# Recognizing a mixed-charge surface on a Striga TF-B3 domain-containing protein

A surface that sets acids beside bases poses an awkward chemical problem: a side chain that complements one charge may repel its neighbour, and every buried polar group needs a partner to replace the water it loses. This site on a TF-B3 domain-containing protein from Striga presents arginines, carboxylates and exposed loop backbone to an antibody Fv. All structures and effects on binding described here come from computation, not experiment.

Target: MPAPLKRFFTVISNPGSRTMRLPLGLVHEYMLLVPLQCTLTTREGRTYEVTIRGNGEWIAFDEGWADFVAAEDIKSEYYLWFDRNSLREFVVTVIEENAVERKPSFLLP

Starting Fv: VH: QITLKESGPTLVKPTQTLTLTCTFSGFSLSKNDPNASWIRQPPGKALEWLASIFEDDEKDYNPSLKSRLTVTKDTSKNQVVLTMTNMDPVDTATYYCARLYRRYLDYWGQGTLVTVSS VL: DIQMTQSPSSLSTSVGDRVTITCRASQDIKKYLAWYQQKPGKAPKLLIYDATTLESGVASRFSGSGSGTDFTFTISSLQPEDVATYFCQQDRGGIWTFGQGTKLEIK

This is the structural model for those sequences.
Amino acid sequence: MPAPLKRFFTVISNPGSRTMRLPLGLVHEYMLLVPLQCTLTTREGRTYEVTIRGNGEWIAFDEGWADFVAAEDIKSEYYLWFDRNSLREFVVTVIEENAVERKPSFLLP
Amino acid sequence: QITLKESGPTLVKPTQTLTLTCTFSGFSLSKNDPNASWIRQPPGKALEWLASIFEDDEKDYNPSLKSRLTVTKDTSKNQVVLTMTNMDPVDTATYYCARLYRRYLDYWGQGTLVTVSS
Amino acid sequence: DIQMTQSPSSLSTSVGDRVTITCRASQDIKKYLAWYQQKPGKAPKLLIYDATTLESGVASRFSGSGSGTDFTFTISSLQPEDVATYFCQQDRGGIWTFGQGTKLEIK
Repeated sequence: MPAPLKRFFTVISNPGSRTMRLPLGLVHEYMLLVPLQCTLTTREGRTYEVTIRGNGEWIAFDEGWADFVAAEDIKSEYYLWFDRNSLREFVVTVIEENAVERKPSFLLP
Repeated sequence: QITLKESGPTLVKPTQTLTLTCTFSGFSLSKNDPNASWIRQPPGKALEWLASIFEDDEKDYNPSLKSRLTVTKDTSKNQVVLTMTNMDPVDTATYYCARLYRRYLDYWGQGTLVTVSS
Repeated sequence: DIQMTQSPSSLSTSVGDRVTITCRASQDIKKYLAWYQQKPGKAPKLLIYDATTLESGVASRFSGSGSGTDFTFTISSLQPEDVATYFCQQDRGGIWTFGQGTKLEIK
């Protein structure tokens, strides 16, 4: 049976950033695969194409990351929780600065 | 409300090093790490990207000019500094700094004309 | 490097006319294209980013379309204050290139 893929979270300090560094603990899983096309999916099922770029020292979401942040209206001090379905597929939970998960966007006023 | 201002010499001699400073204002200094790009425009010609600097001190340089360029950031002063070595008359241009927000340049300075002549 | 080719290089037309400027990338740049307006002696001003999205405060007569390699900038009804040079800029892969510009004049 395959081992569960690692999960991680991050705090968004600058929603104007072009990229997002991934945890250093993931470098070994991706360093020989980069650049790698990946998918971010919100819990509501919205999908975004992103690229992981990097090397043996770091990896980051690069192309497509800023589009995700803009489309989902991610703000400073938001938390993002990432569950990996595969090396290329991430489910993202958006948690607002008050530590409560955001309601689905189509249900908001 | 965000403004950028370029400062530095307007005249340099061939072979000298040009140093230009871009100062950001109109936002909180304690919460912002200015990201910027430097762009130049020779008289009557197209814009040419020179360098970008990001919040993690990551940098991108125009490959054709990389050996001559250095970009640095002083976040305590909201300043970005461009240094370009071995100036030549073909480098005569208006030099702009611009705020880099995600993937585009949303605020530009007024620009400063730098003339390279003996 | 990704080259950006604009057409036409200059254009002279009348107030109220529809203006169309095209930009072609030498490689697929998806939606990563911006349009800028530059008036004589002034810094460029961002009008459109991500090919189609108007920057805040930009008049609705400006629009952009396209993706991939072929992009179009449109002014639906030309106004006197729109006299400027317009240029596109691509930002894919961290190396930025600009189109050579289109000088727009009113006859």

Numbering runs sequentially along each chain and follows no antibody scheme. At the start, VH faces the target loop running from Asn14 to Arg21 and reaches helical Ala66 and Ala70, while VL meets target Glu63 and Asp67. Each design is made from, and compared with, the best so far, called the current lead.

## The target loop and its neighbouring strands

Swapped into the starting Fv, VH Glu55Asp leaves predicted binding about the same. The glutamate rests against target Ser17 and hydrogen-bonds to it. The shorter aspartate gives up that packing but bonds to both Asn14 and Ser17, while VH Asp56 gains a salt bridge to target Arg21. The exchange appears even, and the mutation is not kept.

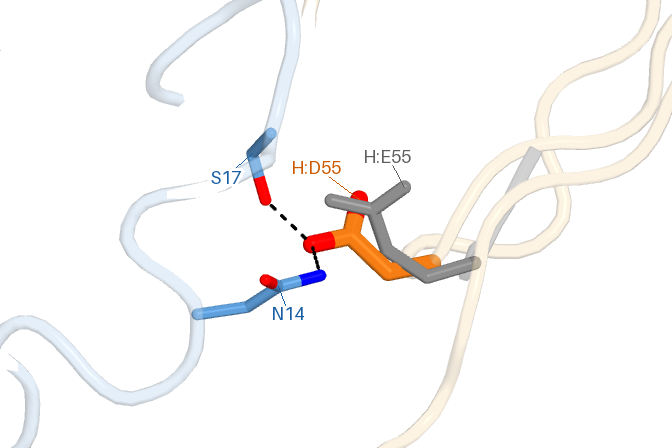
VH Glu55Asp beside target Asn14 and Ser17, with the old side chain gray, the new one orange and target residues blue. Throughout, dashed lines are the polar contacts of just the one model drawn; the text counts only contacts that most of the models share.

All told, the VL Gly94Arg design is predicted to bind more strongly. Glycine only grazes target Arg18, whereas arginine lies along target Arg53 and forms a salt bridge with Asp62. VL Tyr32 also gains packing against target Asp67. These additions seem to outweigh the repulsion expected from target Arg18 and Arg53, and this design becomes the current lead.

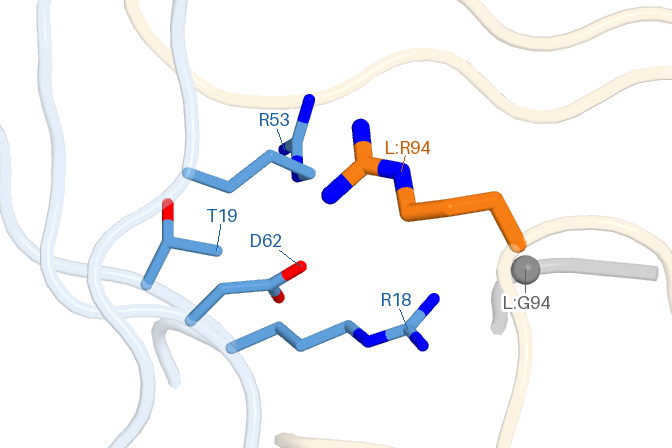
VL Gly94Arg with target Arg18, Thr19, Arg53 and Asp62.

Should VH Arg103Ser and VL Asp91Asn be made together, recognition is expected to deteriorate. Serine replaces the arginine's packing against target Arg18 with a hydrogen bond, and VL 91 goes from a marginal contact to a backbone hydrogen bond with the same residue. New hydrogen bonds may not repay lost packing, although neither mutation is isolated. Both are dropped.

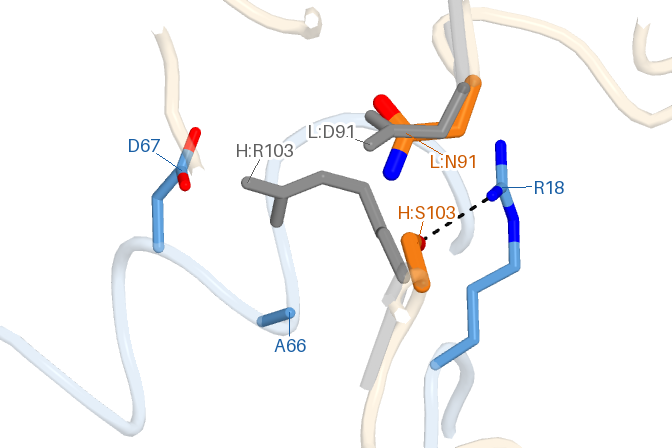
VH Arg103Ser and VL Asp91Asn with target Arg18, Ala66 and Asp67.

The modelled grip of the design combining VL Lys30His and VL Arg94Asp loosens sharply. In the current lead, these positions form salt bridges with target Glu63 and Asp62, respectively. The mutant cannot be placed reliably, so its contacts are unknown. Removing positive charges and offering an acid to an acidic patch is a plausible cause.

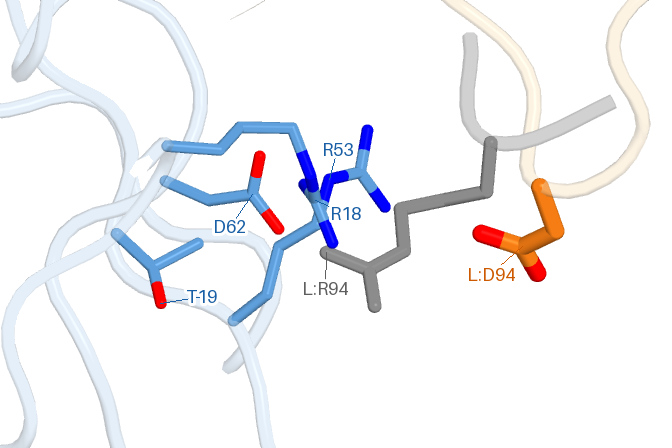
VL Arg94Asp with target Arg18, Thr19, Arg53 and Asp62.

Introduced into the current lead, VH Arg103Tyr severely impairs predicted binding. The arginine in CDR-H3 lies against target Arg18, and no dependable arrangement emerges with tyrosine. A rigid, neutral ring apparently cannot stand in for the flexible, charged chain.

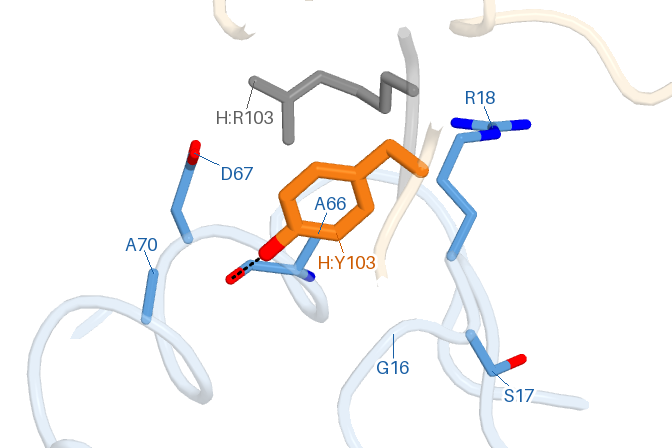
VH Arg103Tyr near target Gly16, Ser17, Arg18, Ala66, Asp67 and Ala70.

On balance, the VL Arg94Ser design is computed to bind more weakly. Serine merely brushes target Arg18, much as glycine does, and both the packing with target Arg53 and the bridge to Asp62 disappear. Polarity without reach or charge seems insufficient, so arginine stays.

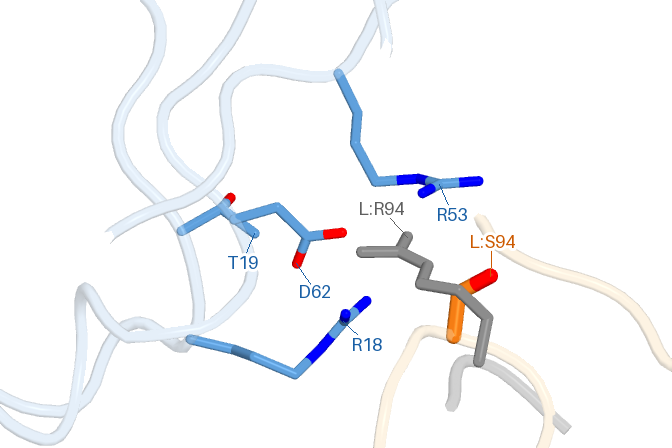
VL Arg94Ser with target Arg18, Thr19, Arg53 and Asp62.

## The VH loops and the backbone around target Gly16

If VH Asp56Trp and VH Arg102Phe are made, predicted recognition deteriorates greatly. Asp56 has only slight contact with target Arg21, but Arg102 hydrogen-bonds to the backbone of target Pro15 and Gly16 and nestles against Gly16, Ala66, Val69 and Ala70. The mutant has no trustworthy pose. Phenylalanine's side chain cannot donate hydrogen bonds, which may explain the loss, though the bulky tryptophan could contribute.

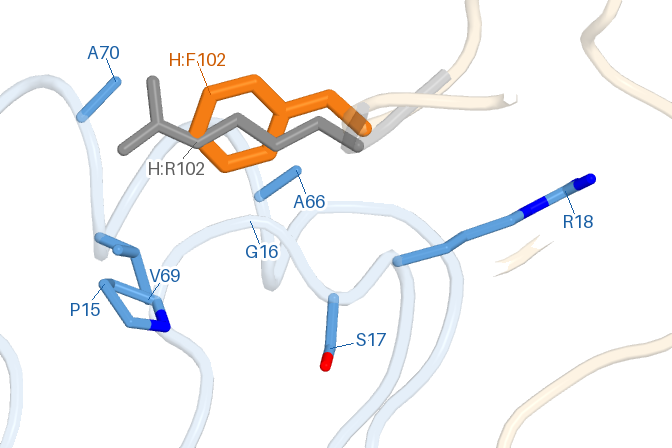
VH Arg102Phe with target Pro15 to Arg18, Ala66, Val69 and Ala70.

The computed grip of the VH Lys31Asp design neither tightens nor loosens appreciably. Neither residue holds a steady contact with the target from this CDR-H1 position, which probably explains why even a charge reversal passes unnoticed. The current lead keeps its lysine.

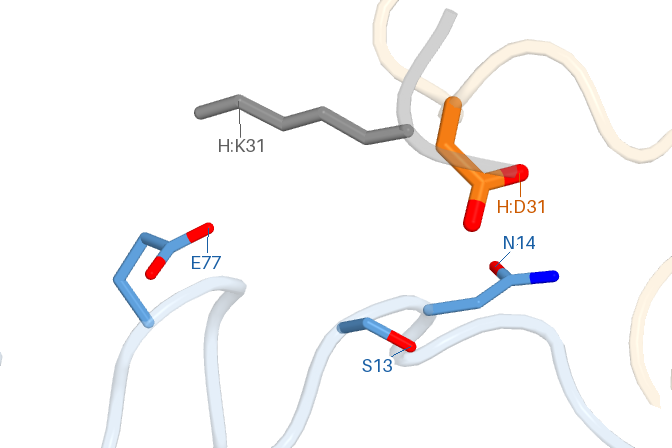
VH Lys31Asp with target Ser13, Asn14 and Glu77.

Swapped in together, VH Asn35Gln and VH Leu100Ile boost predicted binding. Asn35 only skims target Asn14, whereas glutamine, one methylene longer, hydrogen-bonds to the backbone of target Gly16. Ile100 just reaches Gly16, where leucine has no lasting contact, and VH Glu55 loses its packing against target Ser17. The new bond is an attractive explanation, but credit belongs to the pair, and both enter the current lead.

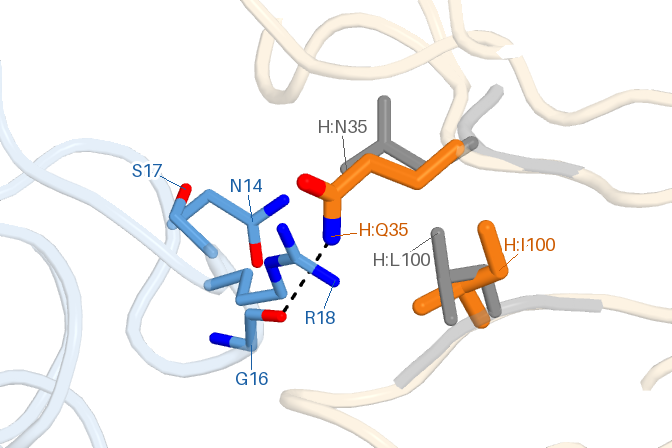
VH Asn35Gln and VH Leu100Ile with target Asn14, Gly16, Ser17 and Arg18.

All told, the design with VH Gln35Val and VH Arg103Ser is predicted to bind far more weakly. Valine lacks the amide that bonds to target Gly16, and serine cannot supply the salt bridge that Arg103 now makes with target Asp67. With no reliable structure for the mutant, either loss or both may be responsible.

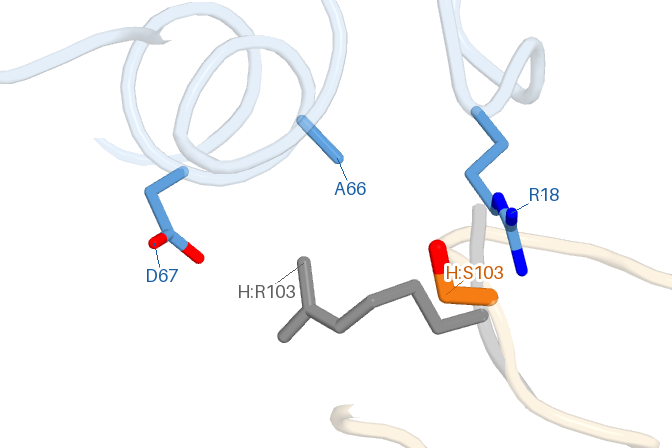
VH Arg103Ser, laid onto the earlier design's pose, with target Arg18, Ala66 and Asp67.

Should VH Tyr101Lys and VH Arg102Lys be made, recognition is expected to fall steeply. Tyr101 covers target Pro15 and Gly16, while Arg102 bonds to their backbone and touches the helix. The mutant's placement is uncertain. Lysine keeps the charge at 102 but lacks the flat, donor-rich guanidinium, and at 101 it removes an aromatic face. Positive charge alone seems not to satisfy this pair of positions.

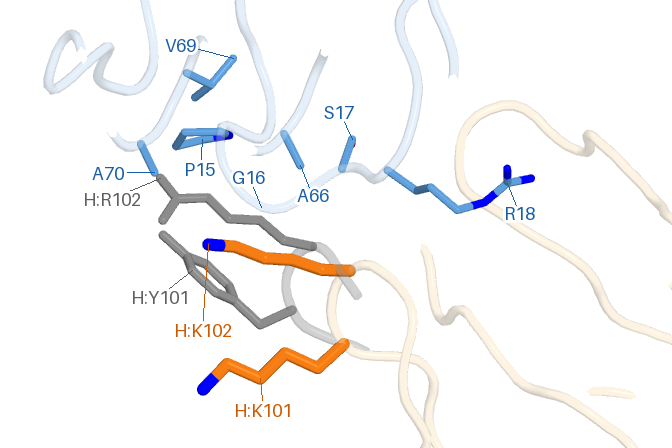
VH Tyr101Lys and VH Arg102Lys with target Pro15 to Arg18, Ala66, Val69 and Ala70.

## CDR-L3 and CDR-H3 around target Arg18

The predicted grip of the VL Asp91Ser design is essentially unchanged. Aspartate makes no persistent target contact in the current lead, and neither does serine. The carboxylate looks dispensable in this setting, but the mutation is not adopted.

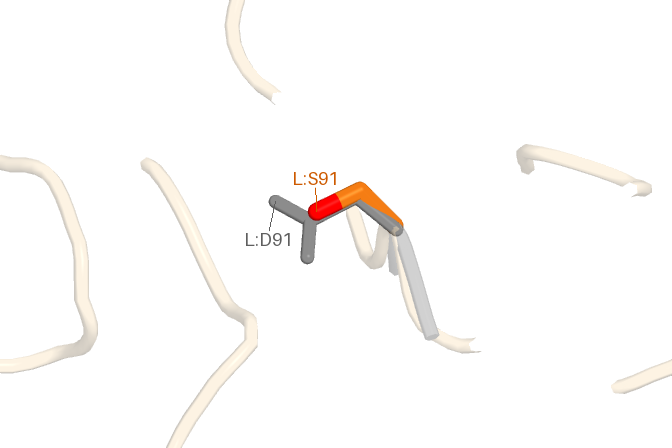
VL Asp91Ser, with no target residue close enough to be drawn.

Placed in the current lead, which now carries VH Gln35 and Ile100, VH Arg103Tyr greatly impairs computed binding. The ring sits against target Arg18 and Ala66, and the tyrosine hydrogen-bonds to the backbone of Gly64, while VL Asp91 gains a backbone hydrogen bond to target Arg18. However, the salt bridge to target Asp67 vanishes and VH Arg102 loses its bond to target Pro15. A residue can make respectable contacts of its own while unsettling a neighbour's.

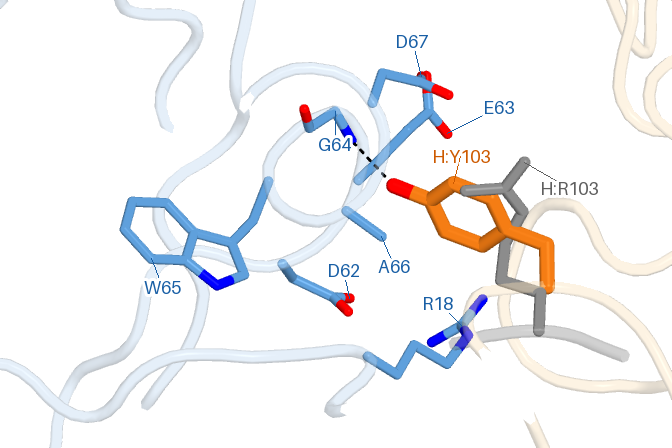
VH Arg103Tyr with target Arg18 and Asp62 to Asp67.

Overall, the VL Arg94Trp design binds more weakly in the model. Tryptophan escapes the like-charge encounter with target Arg18 and Arg53 and spreads over Thr19, Arg53 and Asp62. Since Arg94 shows no bridge to Asp62 in the current lead, the contacts do not readily explain the loss. Longer-range attraction to the target's acids may matter, and arginine is retained.

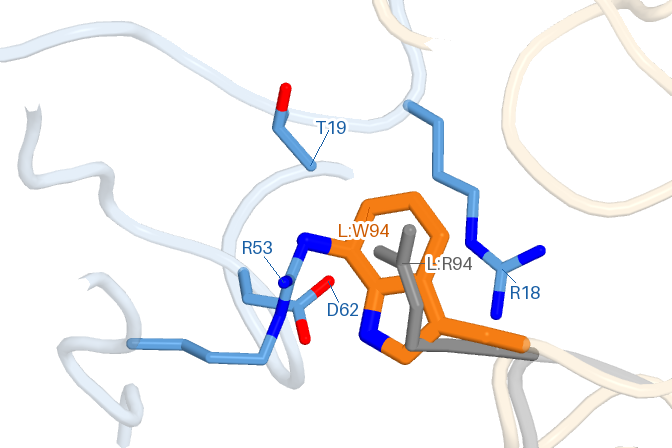
VL Arg94Trp with target Arg18, Thr19, Arg53 and Asp62.

If VL Ile95Thr is made, recognition is predicted to continue much as before. Despite sitting next to VL Arg94, neither the hydrophobic residue nor its polar replacement engages the target consistently. Isoleucine remains.

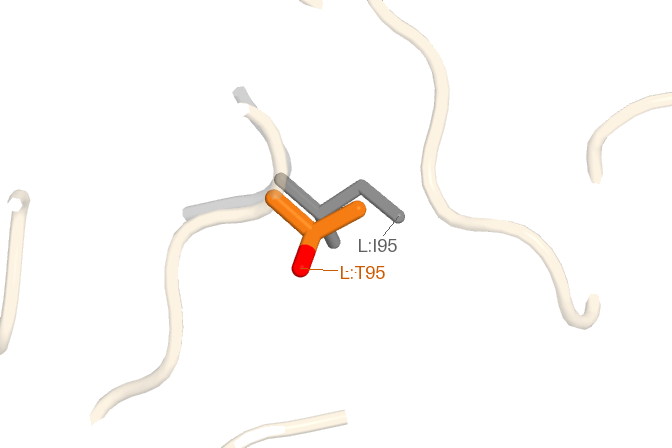
VL Ile95Thr, with no target residue near enough to be shown.

## CDR-H2 and CDR-H3 along the target loop

The modelled grip of the design combining VH Phe54Gln and VH Glu55Asp tightens. Glutamine largely relinquishes the phenylalanine's packing against target Arg18. Glu55 touches target Asn14 and hydrogen-bonds to Ser17, whereas Asp55 bonds to both and rests against Ser17. In VL, Asp91 and Arg92 gain backbone hydrogen bonds to target Arg18, and Arg94 regains its bridge to target Asp62.

Glu55Asp alone is neutral in the starting Fv, so the gain may depend on Gln54 or on the intervening mutations. Removing the ring perhaps lets target Arg18 settle against CDR-L3. Both mutations are carried forward.

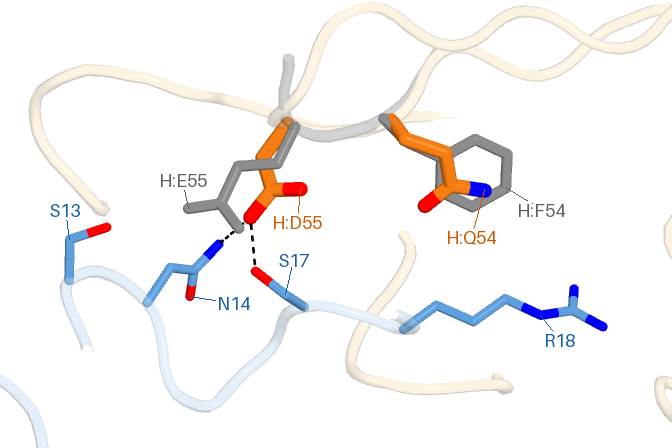
VH Phe54Gln and VH Glu55Asp with target Ser13, Asn14, Ser17 and Arg18.

Swapped into the current lead, VH Asp55Ser and VH Arg102Tyr severely impair predicted binding. They remove the carboxylate facing target Asn14 and Ser17 and the arginine spanning target Pro15, Gly16 and the helix. No convincing pose results. This is consistent with a poor fit for aromatic residues at 102, although that position is never mutated alone.

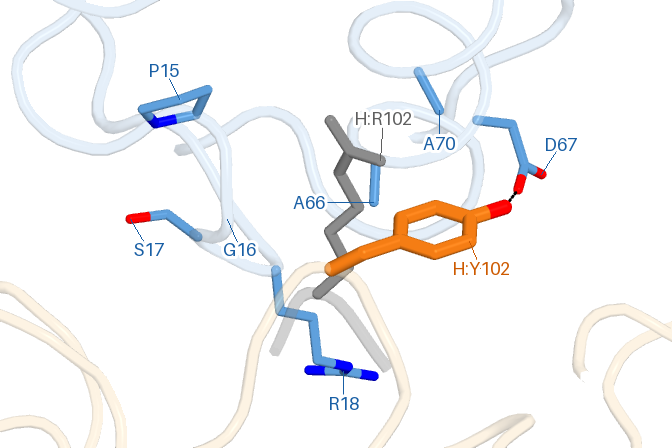
VH Arg102Tyr with target Pro15 to Arg18, Ala66, Asp67 and Ala70.

All told, VH Arg103Tyr, made alongside the current lead's VH Gln54 and Asp55, is predicted to bind far more weakly. Tyrosine preserves packing with target Arg18 and Ala66, removes a like-charge contact and bonds to the Gly64 backbone. Elsewhere, VH Glu58 switches its salt bridge from target Arg53 to Arg21, VL Asp91 pairs with target Arg18, and VL Arg94 leaves target Arg53. This mixed rearrangement does not clearly account for so large a loss.

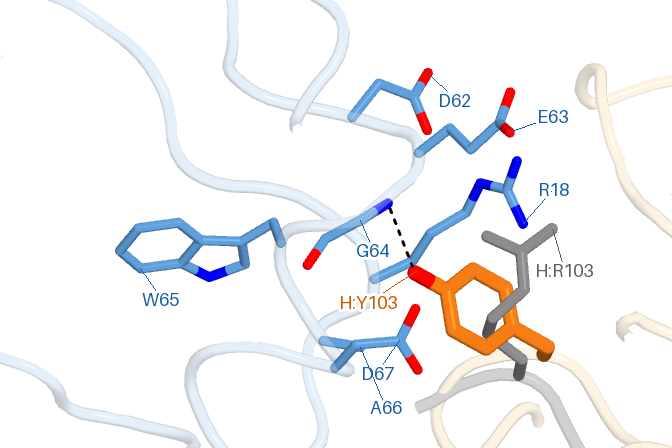
VH Arg103Tyr beside target Arg18 and the stretch from Asp62 to Asp67.

## The interface as a whole

The best design carries VL Gly94Arg with VH Asn35Gln, Phe54Gln, Glu55Asp and Leu100Ile. It is predicted to bind far better than the starting Fv, and its interface is modelled with confidence.

Final Fv: VH: QITLKESGPTLVKPTQTLTLTCTFSGFSLSKNDPQASWIRQPPGKALEWLASIQDDDEKDYNPSLKSRLTVTKDTSKNQVVLTMTNMDPVDTATYYCARIYRRYLDYWGQGTLVTVSS VL: DIQMTQSPSSLSTSVGDRVTITCRASQDIKKYLAWYQQKPGKAPKLLIYDATTLESGVASRFSGSGSGTDFTFTISSLQPEDVATYFCQQDRGRIWTFGQGTKLEIK

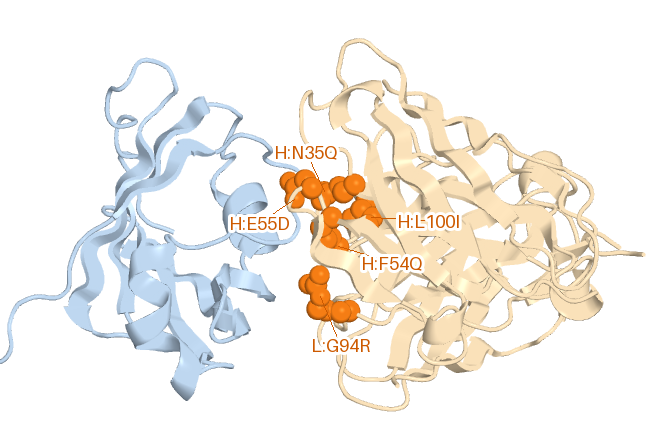
The final complex, with the target pale blue, the binder pale orange and side chains that differ from the start as orange spheres.

The predictions favor close polar recognition of the target loop. VH Gln35 and Arg102 bond to its backbone, VH Tyr101 covers Gly16, and the short acid at VH 55 meets Asn14 and Ser17. VL residues 91 to 93 hold target Arg18 through backbone hydrogen bonds. VH Gln35 is best kept with Ile100, and Gln54 with Asp55, since their gains come as pairs.

Toward the target's acids, the predictions favor long cationic side chains: VL Lys30 and Arg92 for Glu63, VL Lys31 (supported by Tyr32) for Asp67, and VL Arg94 for Asp62. The target's Arg21 and Arg53 are answered by VH Asp56 and Glu58. VH 31, VL 91 and VL 95 tolerate the single mutations tried, without benefit.

The changes to avoid are tyrosine at VH 103, glycine, serine or tryptophan at VL 94 and, on the weaker evidence of paired mutations, an acid at VL 94, serine at VH 103 or replacement of VH Arg102. Above all, the predictions favor arginine at VH 102, VH 103 and VL 94, even where it approaches the target's own arginines.